Antibody substitutions against a Streptomyces PRD domain-containing protein

Our starting design is an antibody Fv that sits across several helices and a loop of its target, a PRD domain-containing protein from Streptomyces. Every structure and binding effect here is computed, and none is measured.

The target: MTGTTPSATDPRRTLDRLADDTPLTEEDVADAEELLTAADAYAADRSIPMNDVRRLALAAHSVAFVRRVRDHEYPPELDRHLYDEVGAAQLASVRALLDAYCANRDHTVTDAEVLLLTLHFEAALHENARDHGDRA

The starting design: VH: EVHLQQSGPELVKPGASVKMSCKTSGYNIYESALHWMKQSHGKSLEWIGGILPIRDTATYNQKFKVRATLTVGRSSSTAYMDLRSLTSEDSAVYYCVRSQLKDLSRLDVWGAGTTVTVSS VL: DIVLTQSPGSLTVSLGQRATISCRASESLLEDGENYLHWYQQKPGQSPKLLIYRASNLAFGIPARFNGSGSGTDFALTINPVEADDVATYFCQQKSNKVFTFGGGTKLEIK

Predicted complex (target, then binder):
């Protein structure tokens, strides 16, 4: 039960690994698998490499998000200066991803949710650039 | 309950390096930032730097930027500070401190501190 | 970097009296209607503890006898009534341009 490639598109294996440390219901897994499938496609389309650590972190976030959607809960407003840490184009694209997920779920996608997911993709980009730069 | 467990005291010689740890529990490390503070005996607090684990990015006080490295072991929920080229002026208590993403300026949970003594 | 100047450096009061500690910032800390100035208590031998956030909001579990006030560049921490458990050093703190700075501290003692 290990992640073997950074760009693997198998959300179920990642969720199984998360379940070793975190209780998940069948509904959690089904909902988060849907979101992670979309997130993996998003990352692939934009050449965002996702190693096993990033993928597991994204899975944990996705479970928390899908639970909030089911319960009609929202994260608190985030520090306004955090939005300066990410690009406007990436925020807009991630909003579209989350809007598509929520389209049939009667849930408003807030700016805070968009930022939180965007930070995961930004982290993967920065981590990979650092690793390749160090080896140059 | 939110808790920051810091590593034990260090006695080192001038010119050495020290690596301190701060293990987090009771919250998701990706939902906050972690900072390191220096307090020399009887003095105020001095911010060394902070790390935002979700982005894996660190920001440093320019005074420490050359000598300090902040990292996070994300699977272990542990933050680290490596402080290099120590002098007697580095003898202090070093705190790890949390701020939450809702207000990164607010230092809401403090570790108990790691005492570093640099013997001359 | 924003400099925070606390006064007095030390303060001795009787039990039951009012103590007032001042913090002056070199630049305004008012941003979008909120003052980003925080207060911490450090009892002897302990790590600091958050008392007041954003100038006037009590942190969780802090008694109402602690009060924060002020705006812009001038802030105060008031303790009324002072109790024996309040013997500590008090610090103000801000963050701007990703940089944290602290006041020099005010040591409160009971006579």
């Amino acid at each position: 039960m290990t992640g073997t490639t950074p760009s693997a598109t198998d959300p179920r294996r990642t969720l199984d690994r998360l379940a070793d440390d975190t209780p998940l219901t069948e509904e959690d897994v089904a909902d988060a698998e849907e979101l992670l499938t979309a997130a993996d496609a998003y990352a692939a389309d934009r050449s965002i490499p996702m190693n096993d650590v990033r993928r597991l972190a994204l899975a944990a976030h996705s479970v928390a998000f899908v639970r909030r959607v089911r319960d009609h809960e929202y994260p608190p407003e985030l520090d306004r200066h955090l939005y300066d840490e990410v690009g406007a184009a990436q925020l807009a694209s991630v909003r579209a991803l989350l809007d598509a997920y929520c389209a049939n779920r009667d849930h408003t996608v807030t700016d805070a949710e968009v930022l939180l997911l965007t930070l995961h993709f930004e982290a993967a980009l920065h981590e990979n650039a650092r690793d390749h730069g160090d080896r140059a | 309950e939110v808790h920051l467990q810091q590593s034990g005291p260090e006695l080192v010689k001038p010119g050495a390096s020290v690596k301190m740890s701060c293990k987090t529990s009771g919250y998701n490390i990706y939902e906050s930032a972690l900072h390191w503070m220096k307090q020399s005996h009887g003095k105020s607090l001095e911010w060394i730097g902070g790390i935002l684990p979700i982005r894996d990015t660190a920001t440093y006080n320019q005074k420490f930027k050359v000598r300090a490295t902040l990292t996070v072991g994300r699977s272990s929920s542990t933050a680290y500070m490596d402080l290099r080229s120590l002098t007697s002026e580095d003898s202090a208590v070093y705190y790890c401190v949390r701020s939450q993403l809702k207000d990164l300026s607010r230092l809401d949970v403090w570790g108990a501190g790691t005492t570093v003594t640099v013997s001359s | 970097d924003i400099v925070l100047t606390q006064s007095p450096g030390s303060l001795t009061v009787s039990l039951g009296q009012r103590a007032t500690i001042s913090c002056r910032a070199s630049e305004s800390l008012l941003e979008d209607g909120e003052n980003y100035l925080h207060w911490y208590q450090q009892k002897p031998g302990q790590s600091p503890k958050l008392l007041i956030y954003r100038a006037s909001n009590l942190a969780f579990g802090i008694p109402a006898r602690f009060n924060g006030s002020g705006s812009g560049t001038d802030f105060a921490l008031t303790i009324n009534p002072v109790e024996a458990d309040d013997v500590a050093t008090y610090f103000c703190q801000q963050k701007s341009n990703k940089v944290f700075t602290f006041g020099g501290g005010t040591k409160l003692e009971i006579k």

Binder residues carry HC or LC for the heavy or light chain, and all others are the target's. Numbering runs sequentially along each chain.

In CDR-H2, HC Ile54 and HC Arg55 lie against helical Leu119. CDR-H3 hydrogen-bonds through its backbone to Asp79, while CDR-L1 gathers around Arg80. This design is our template until a variant outranks it and takes its place.

Do lysine in place of HC Asp103, asparagine in place of LC Glu31 and glutamate in place of LC Asp32 weaken the interaction? HC Asp103 sits near like-charged Asp79, both LC acids pair with Arg80, and LC Glu31 hydrogen-bonds to His81. Yes, the predicted interaction weakens greatly. No reliable pose emerges, so contacts cannot tell us why.

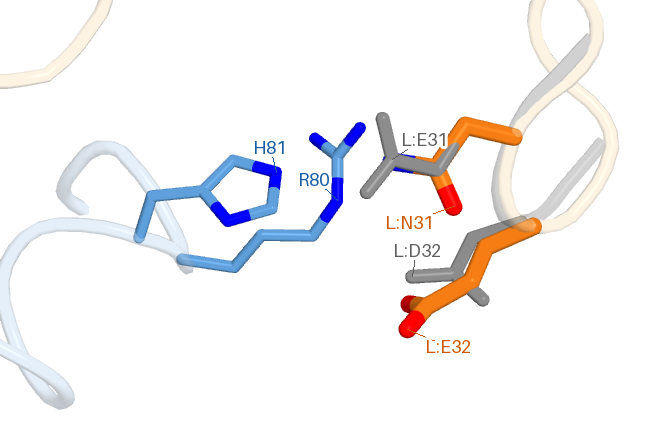
Asparagine at LC 31 and glutamate at LC 32 beside Arg80 and His81, with old side chains gray, new ones orange and target residues blue. Dashes in these pictures mark polar contacts in a single prediction; the discussion ignores those that don't recur across predictions.

HC Ile54 rests on Leu119 and His120, and LC Asp32 pairs with Arg80. How would serine and tryptophan in their respective places change the interaction? They would sharply weaken predicted binding. The pose is uncertain, but small, polar serine plausibly covers the helix poorly.

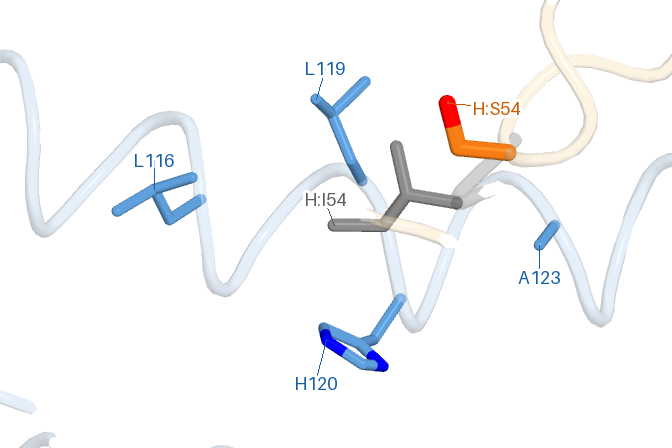
Serine in place of HC Ile54, near Leu119 and His120.

Is a variant with tyrosine in place of HC Ile54 and threonine in place of HC Arg55 a downgrade? Both originals touch Leu119, and the arginine pairs with Glu85. Yes, a large predicted downgrade. With no dependable pose, we can only suspect a poor fit against the helix.

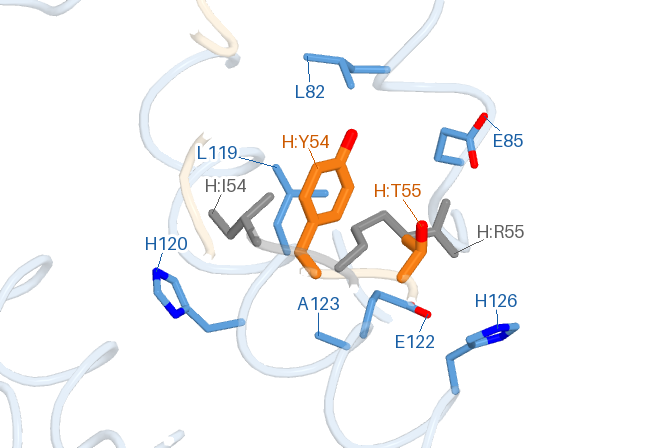
Tyrosine at HC 54 and threonine at HC 55, with Glu85, Leu119 and His120.

Do isoleucine in place of HC Thr57 and aspartate in place of HC Leu101 make a weaker binder? The threonine has no lasting contact, while the leucine meets Leu82 and the Asp79 backbone. Yes, far weaker in prediction. The placement is unresolved, though burying a charge beside Leu82 would probably be costly.

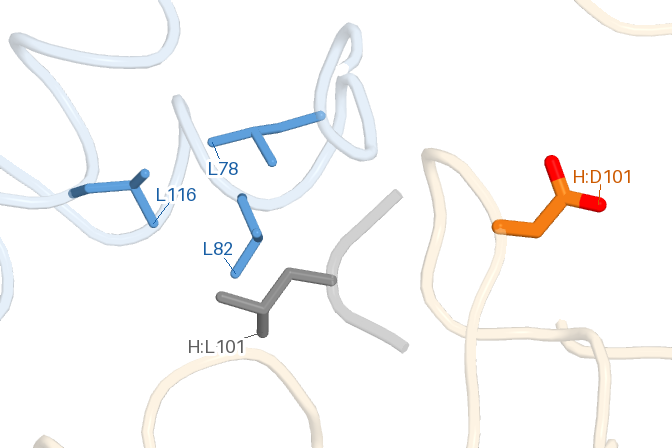
Aspartate in place of HC Leu101, with Leu78, Leu82 and Leu116.

Is affinity lost or gained with serine in place of HC Thr57, phenylalanine in place of HC Lys102 and glycine in place of LC Asp32? The threonine is free, the lysine meets Pro76 and Asp79, and the aspartate pairs with Arg80. Predicted affinity is lost. Phenylalanine covers Pro76 and Leu78, but its backbone bond to Asp79 is missing, as are the LC 32 salt bridge and LC Tyr36's hydrogen bond to Arg80. Those losses may outweigh the added packing.

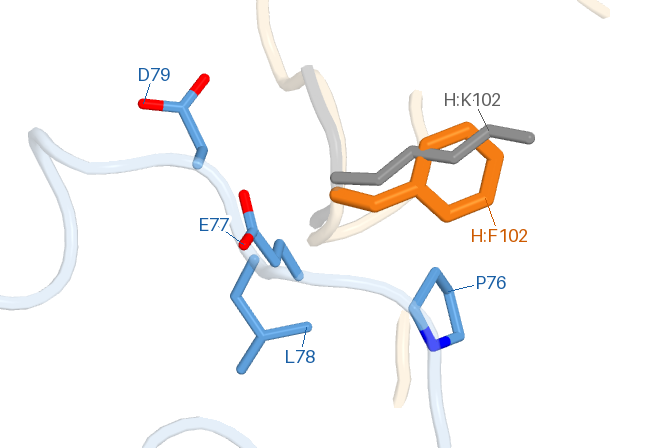
Phenylalanine in place of HC Lys102, along Pro76 to Asp79.

HC Leu104 holds Asp79 and Leu82, and LC Tyr36 hydrogen-bonds to Arg80. Do tyrosine and tryptophan in their respective places weaken the interaction? Yes, the modelled interaction weakens severely. Larger rings may crowd the site, although there is no trustworthy pose to check.

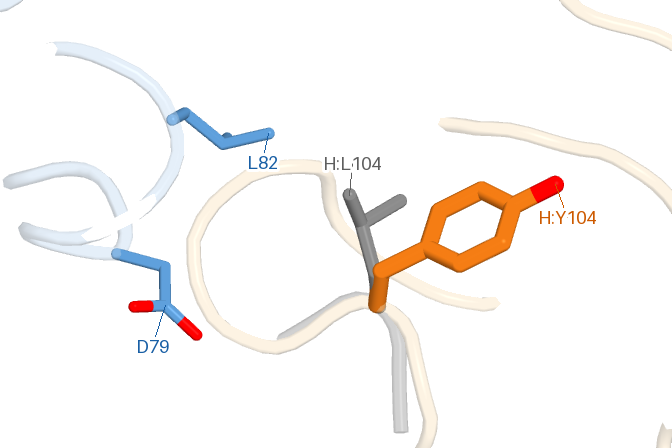
Tyrosine in place of HC Leu104, with Asp79 and Leu82.

How would valine in place of HC Ile54, glutamate in place of HC Asp56 and leucine in place of LC Tyr36 change things? The isoleucine touches Leu119 and His120, the aspartate lies near Glu127, and the tyrosine holds Arg80. They would weaken computed binding. The pose shifts, valine meets Leu119 and Ala123, glutamate grazes His126, and leucine finds no partner. Losing the tyrosine's contacts and HC Arg55's salt bridge may contribute.

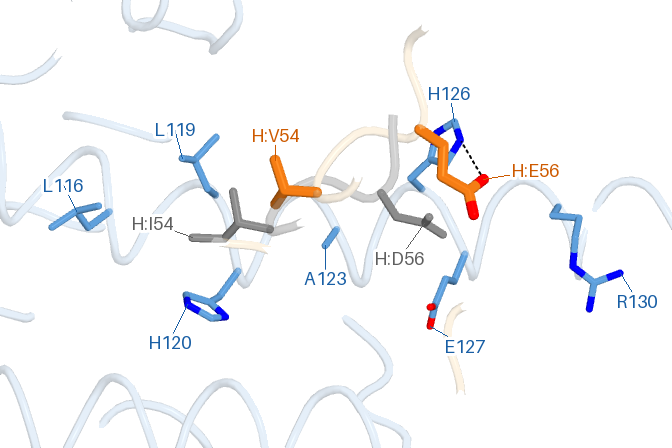
Valine at HC 54 and glutamate at HC 56, with Leu119, Ala123 and His126.

Should we count lysine in place of HC Tyr30, isoleucine in place of HC Leu52 and methionine in place of HC Leu101 as a downgrade? The tyrosine rests on Ala57, HC Leu52 grazes Leu82, and HC Leu101 presses against it. Yes, a steep predicted downgrade. The pose is too uncertain to reveal a cause.

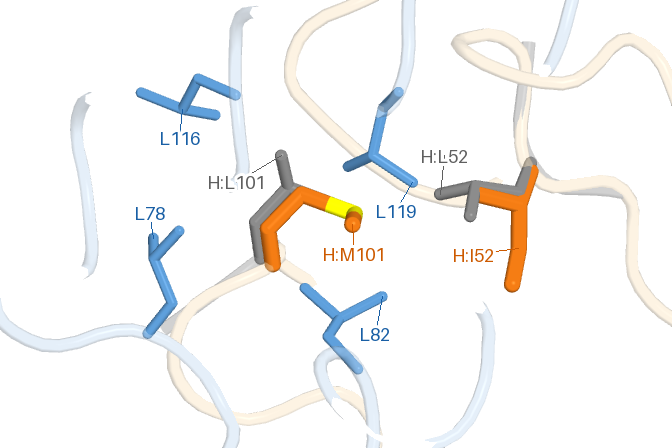
Methionine at HC 101 and isoleucine at HC 52, with Leu78, Leu82, Leu116 and Leu119.

Do valine in place of HC Pro53, leucine in place of HC Arg55 and asparagine in place of LC Asp32 make a weaker binder? The proline brushes Arg54, and the other two form salt bridges with Glu85 and Arg80 respectively. No, a far stronger one is predicted, and all three substitutions enter the template. Leucine lies across Glu85, Leu119, Glu122, Ala123 and His126, and HC Leu52 settles onto Leu82. Valine and asparagine make no lasting contact. Broader packing may more than repay the lost salt bridges, though no single substitution can claim the credit.

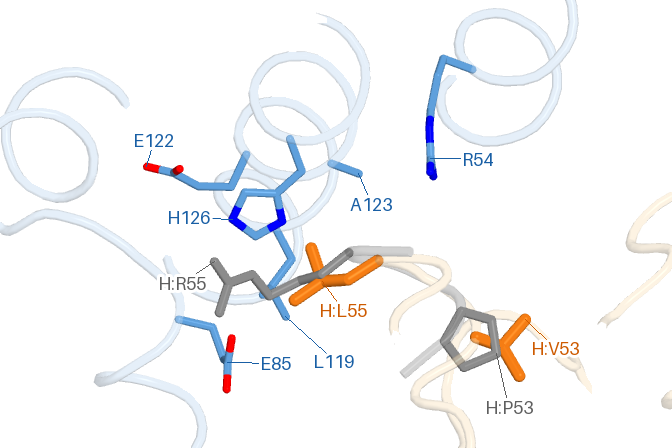
Leucine at HC 55 and valine at HC 53, with Arg54, Glu85, Leu119 and Ala123.

Do we lose or gain affinity with tyrosine in place of the unengaged HC Glu31 and phenylalanine in place of HC Leu55, which spans that helical patch? We lose predicted affinity. Tyrosine hydrogen-bonds to His61 and His120, and phenylalanine keeps the patch except His126. However, HC Leu52 leaves Leu82, HC Arg74 leaves Glu127 and HC Lys102 leaves Pro76, so the new bonds may cost too much elsewhere.

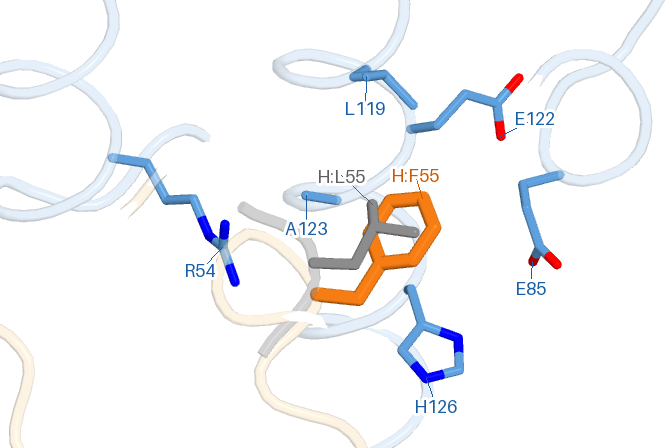
Phenylalanine in place of HC Leu55, with Glu85, Leu119, Ala123 and His126.

Do tryptophan in place of HC Asp56 and aspartate in place of LC Glu31 weaken the interaction? HC Asp56 now skims Arg54, while LC Glu31 holds Arg80 and His81. No, the modelled interaction tightens, and both join the template. In a shifted pose, tryptophan covers Leu56 and Ala57 and bonds through its backbone to Arg54. HC Ile54 gains Leu116 and a backbone bond to His120, while LC Asp31 keeps only His81. Burying the large ring plausibly helps, but its effect is not isolated.

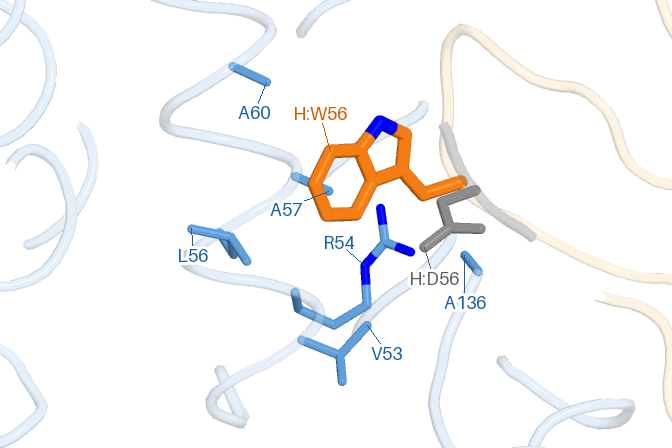
Tryptophan in place of HC Asp56, with Arg54, Leu56 and Ala57.

How would methionine in place of HC Ala58, which has no regular partner, and proline in place of HC Asp103, near Asp79, change the interaction? They would greatly weaken predicted binding. No clear pose results, though proline might distort the CDR-H3 backbone that holds Asp79.

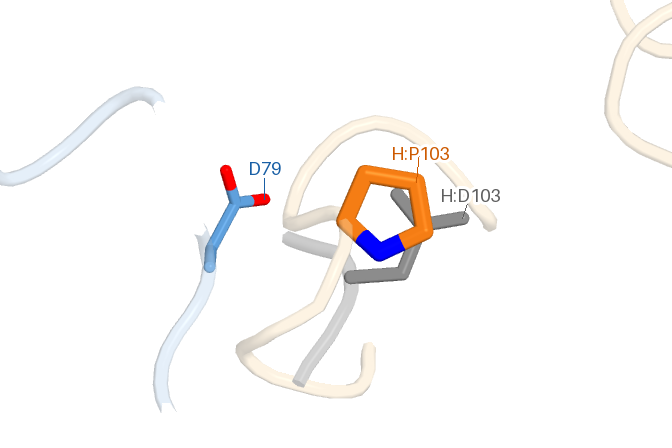
Proline in place of HC Asp103, beside Asp79.

Is it a downgrade to put asparagine in place of HC Glu31, isoleucine in place of HC Leu101 and phenylalanine in place of HC Leu104? These now touch Pro76, Leu78 and Leu82 respectively, and both leucines bond to Asp79. Yes, a predicted downgrade. All those contacts survive, so they leave the result unexplained.

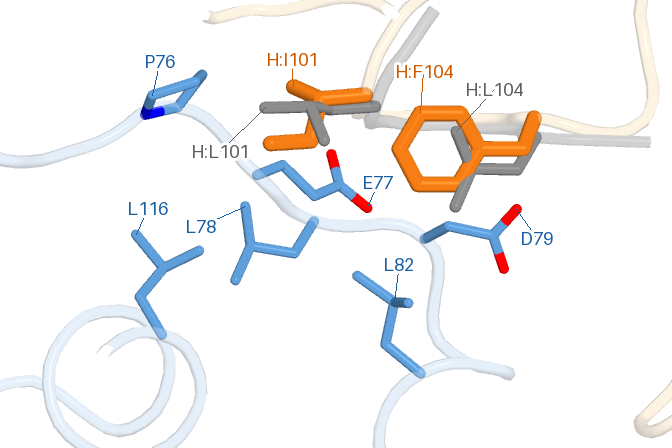
Isoleucine at HC 101 and phenylalanine at HC 104, with Leu78, Asp79 and Leu82.

Is the binder weaker with valine in place of HC Leu55, lysine in place of HC Ala58 and glutamine in place of HC Asp103? The leucine now meets Arg54, Leu119 and His120, the alanine is free, and the aspartate neighbours Asp79. Yes, computed binding is much weaker. Valine touches Leu119 and Ala123, lysine stays free and glutamine grazes Asp79. The pose shifts, breaking the backbone bonds of HC Ile54 and HC Trp56, which suggests a loosened CDR-H2.

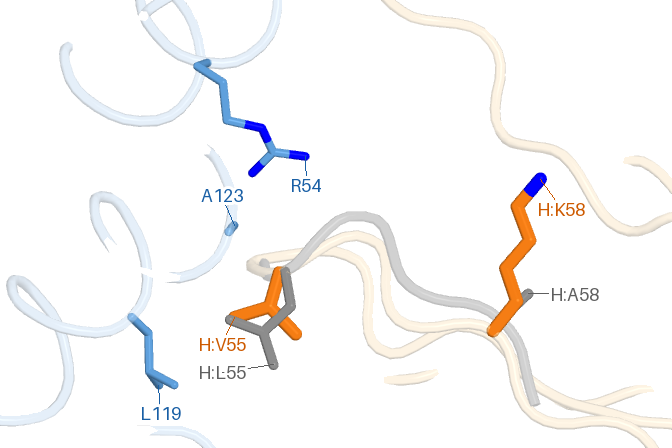
Valine at HC 55 and lysine at HC 58, with Arg54, Leu119 and Ala123.

Does affinity fall or rise with lysine in place of HC Leu101, histidine in place of HC Lys102 and glutamine in place of LC Asn32? The originals lean on Leu78, Glu77 and Arg80 respectively. Predicted affinity falls steeply. Lysine keeps Leu78, histidine bonds to the Asp79 backbone and glutamine bonds to Arg80. Yet the binder shifts and HC Ile54 loses Leu116 and its His120 bond, perhaps because a charge at HC 101 suits its nonpolar surroundings poorly.

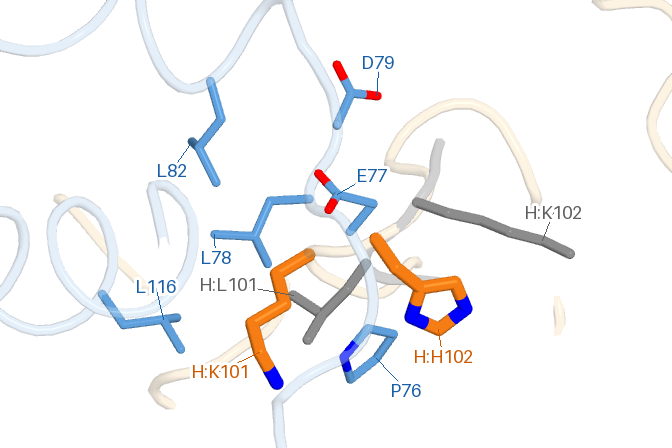
Lysine at HC 101 and histidine at HC 102, with Glu77, Leu78, Asp79 and Leu116.

Do asparagine in place of HC Asp103, near Asp79, and isoleucines in place of LC Asp31 and LC Tyr36, both against His81, weaken the interaction? No, the predicted interaction is essentially unaffected, and the template stays. Both isoleucines touch His81, and asparagine brushes Asp79. New hydrogen bonds from LC Asn32 to Asp84 and LC Glu34 to His81 may offset those lost by LC 31 and HC Ile54.

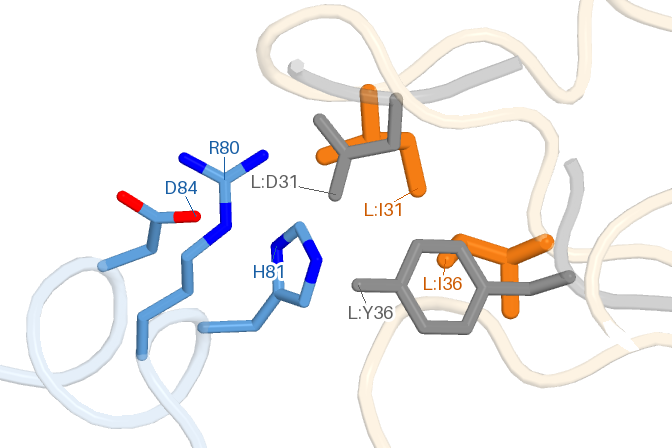
Isoleucines at LC 31 and LC 36, with Arg80, His81 and Asp84.

How would valine in place of HC Ile54, which holds Leu116 and His120, and aspartate in place of the unengaged HC Ala58 change the interaction? They would weaken modelled binding. The binder adopts a different pose, with valine on Leu119 and aspartate paired with Arg130. That salt bridge apparently cannot make up for the earlier fit.

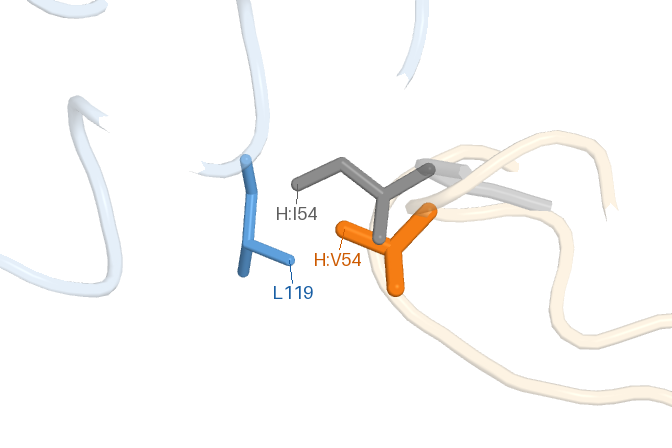
Valine in place of HC Ile54, beside Leu119.

The best design overall, predicted to bind far better than the start, carries HC Val53, HC Leu55, HC Trp56, LC Asp31 and LC Asn32: VH: EVHLQQSGPELVKPGASVKMSCKTSGYNIYESALHWMKQSHGKSLEWIGGILVILWTATYNQKFKVRATLTVGRSSSTAYMDLRSLTSEDSAVYYCVRSQLKDLSRLDVWGAGTTVTVSS VL: DIVLTQSPGSLTVSLGQRATISCRASESLLDNGENYLHWYQQKPGQSPKLLIYRASNLAFGIPARFNGSGSGTDFALTINPVEADDVATYFCQQKSNKVFTFGGGTKLEIK

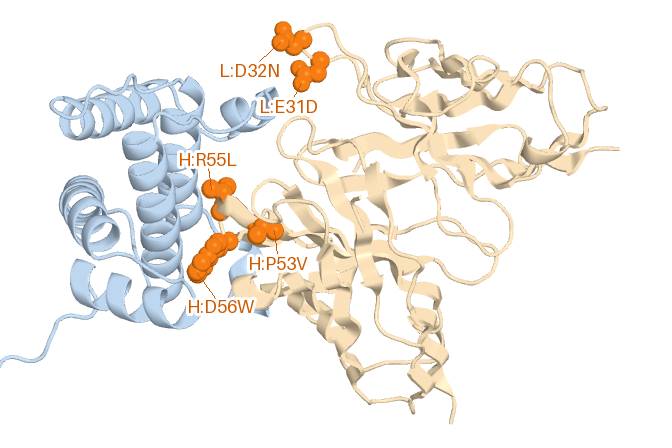
The final complex, with the target pale blue, the binder pale orange and substituted side chains as orange spheres.

What, then, does this target want? The predictions favor a hydrophobic CDR-H2 against the helices, with HC Ile54 on Leu116, HC Leu55 on Leu119 and His120, and HC Trp56 on Leu56 and Ala57, supported by backbone hydrogen bonds. They favor leucines at HC 101 and HC 104, covering Leu78 and Leu82 while their backbones hold Asp79. LC Lys98 keeps its salt bridge with Glu85, whereas LC 31 and LC 36 appear to accept either polar or aliphatic side chains against His81 in the final pose.

The predictions disfavor charge at HC 101, proline at HC 103, aromatic rings at HC 104, replacing HC Ile54, and trading good packing for a salt bridge. Because every variant combines substitutions, each of these preferences remains an inference.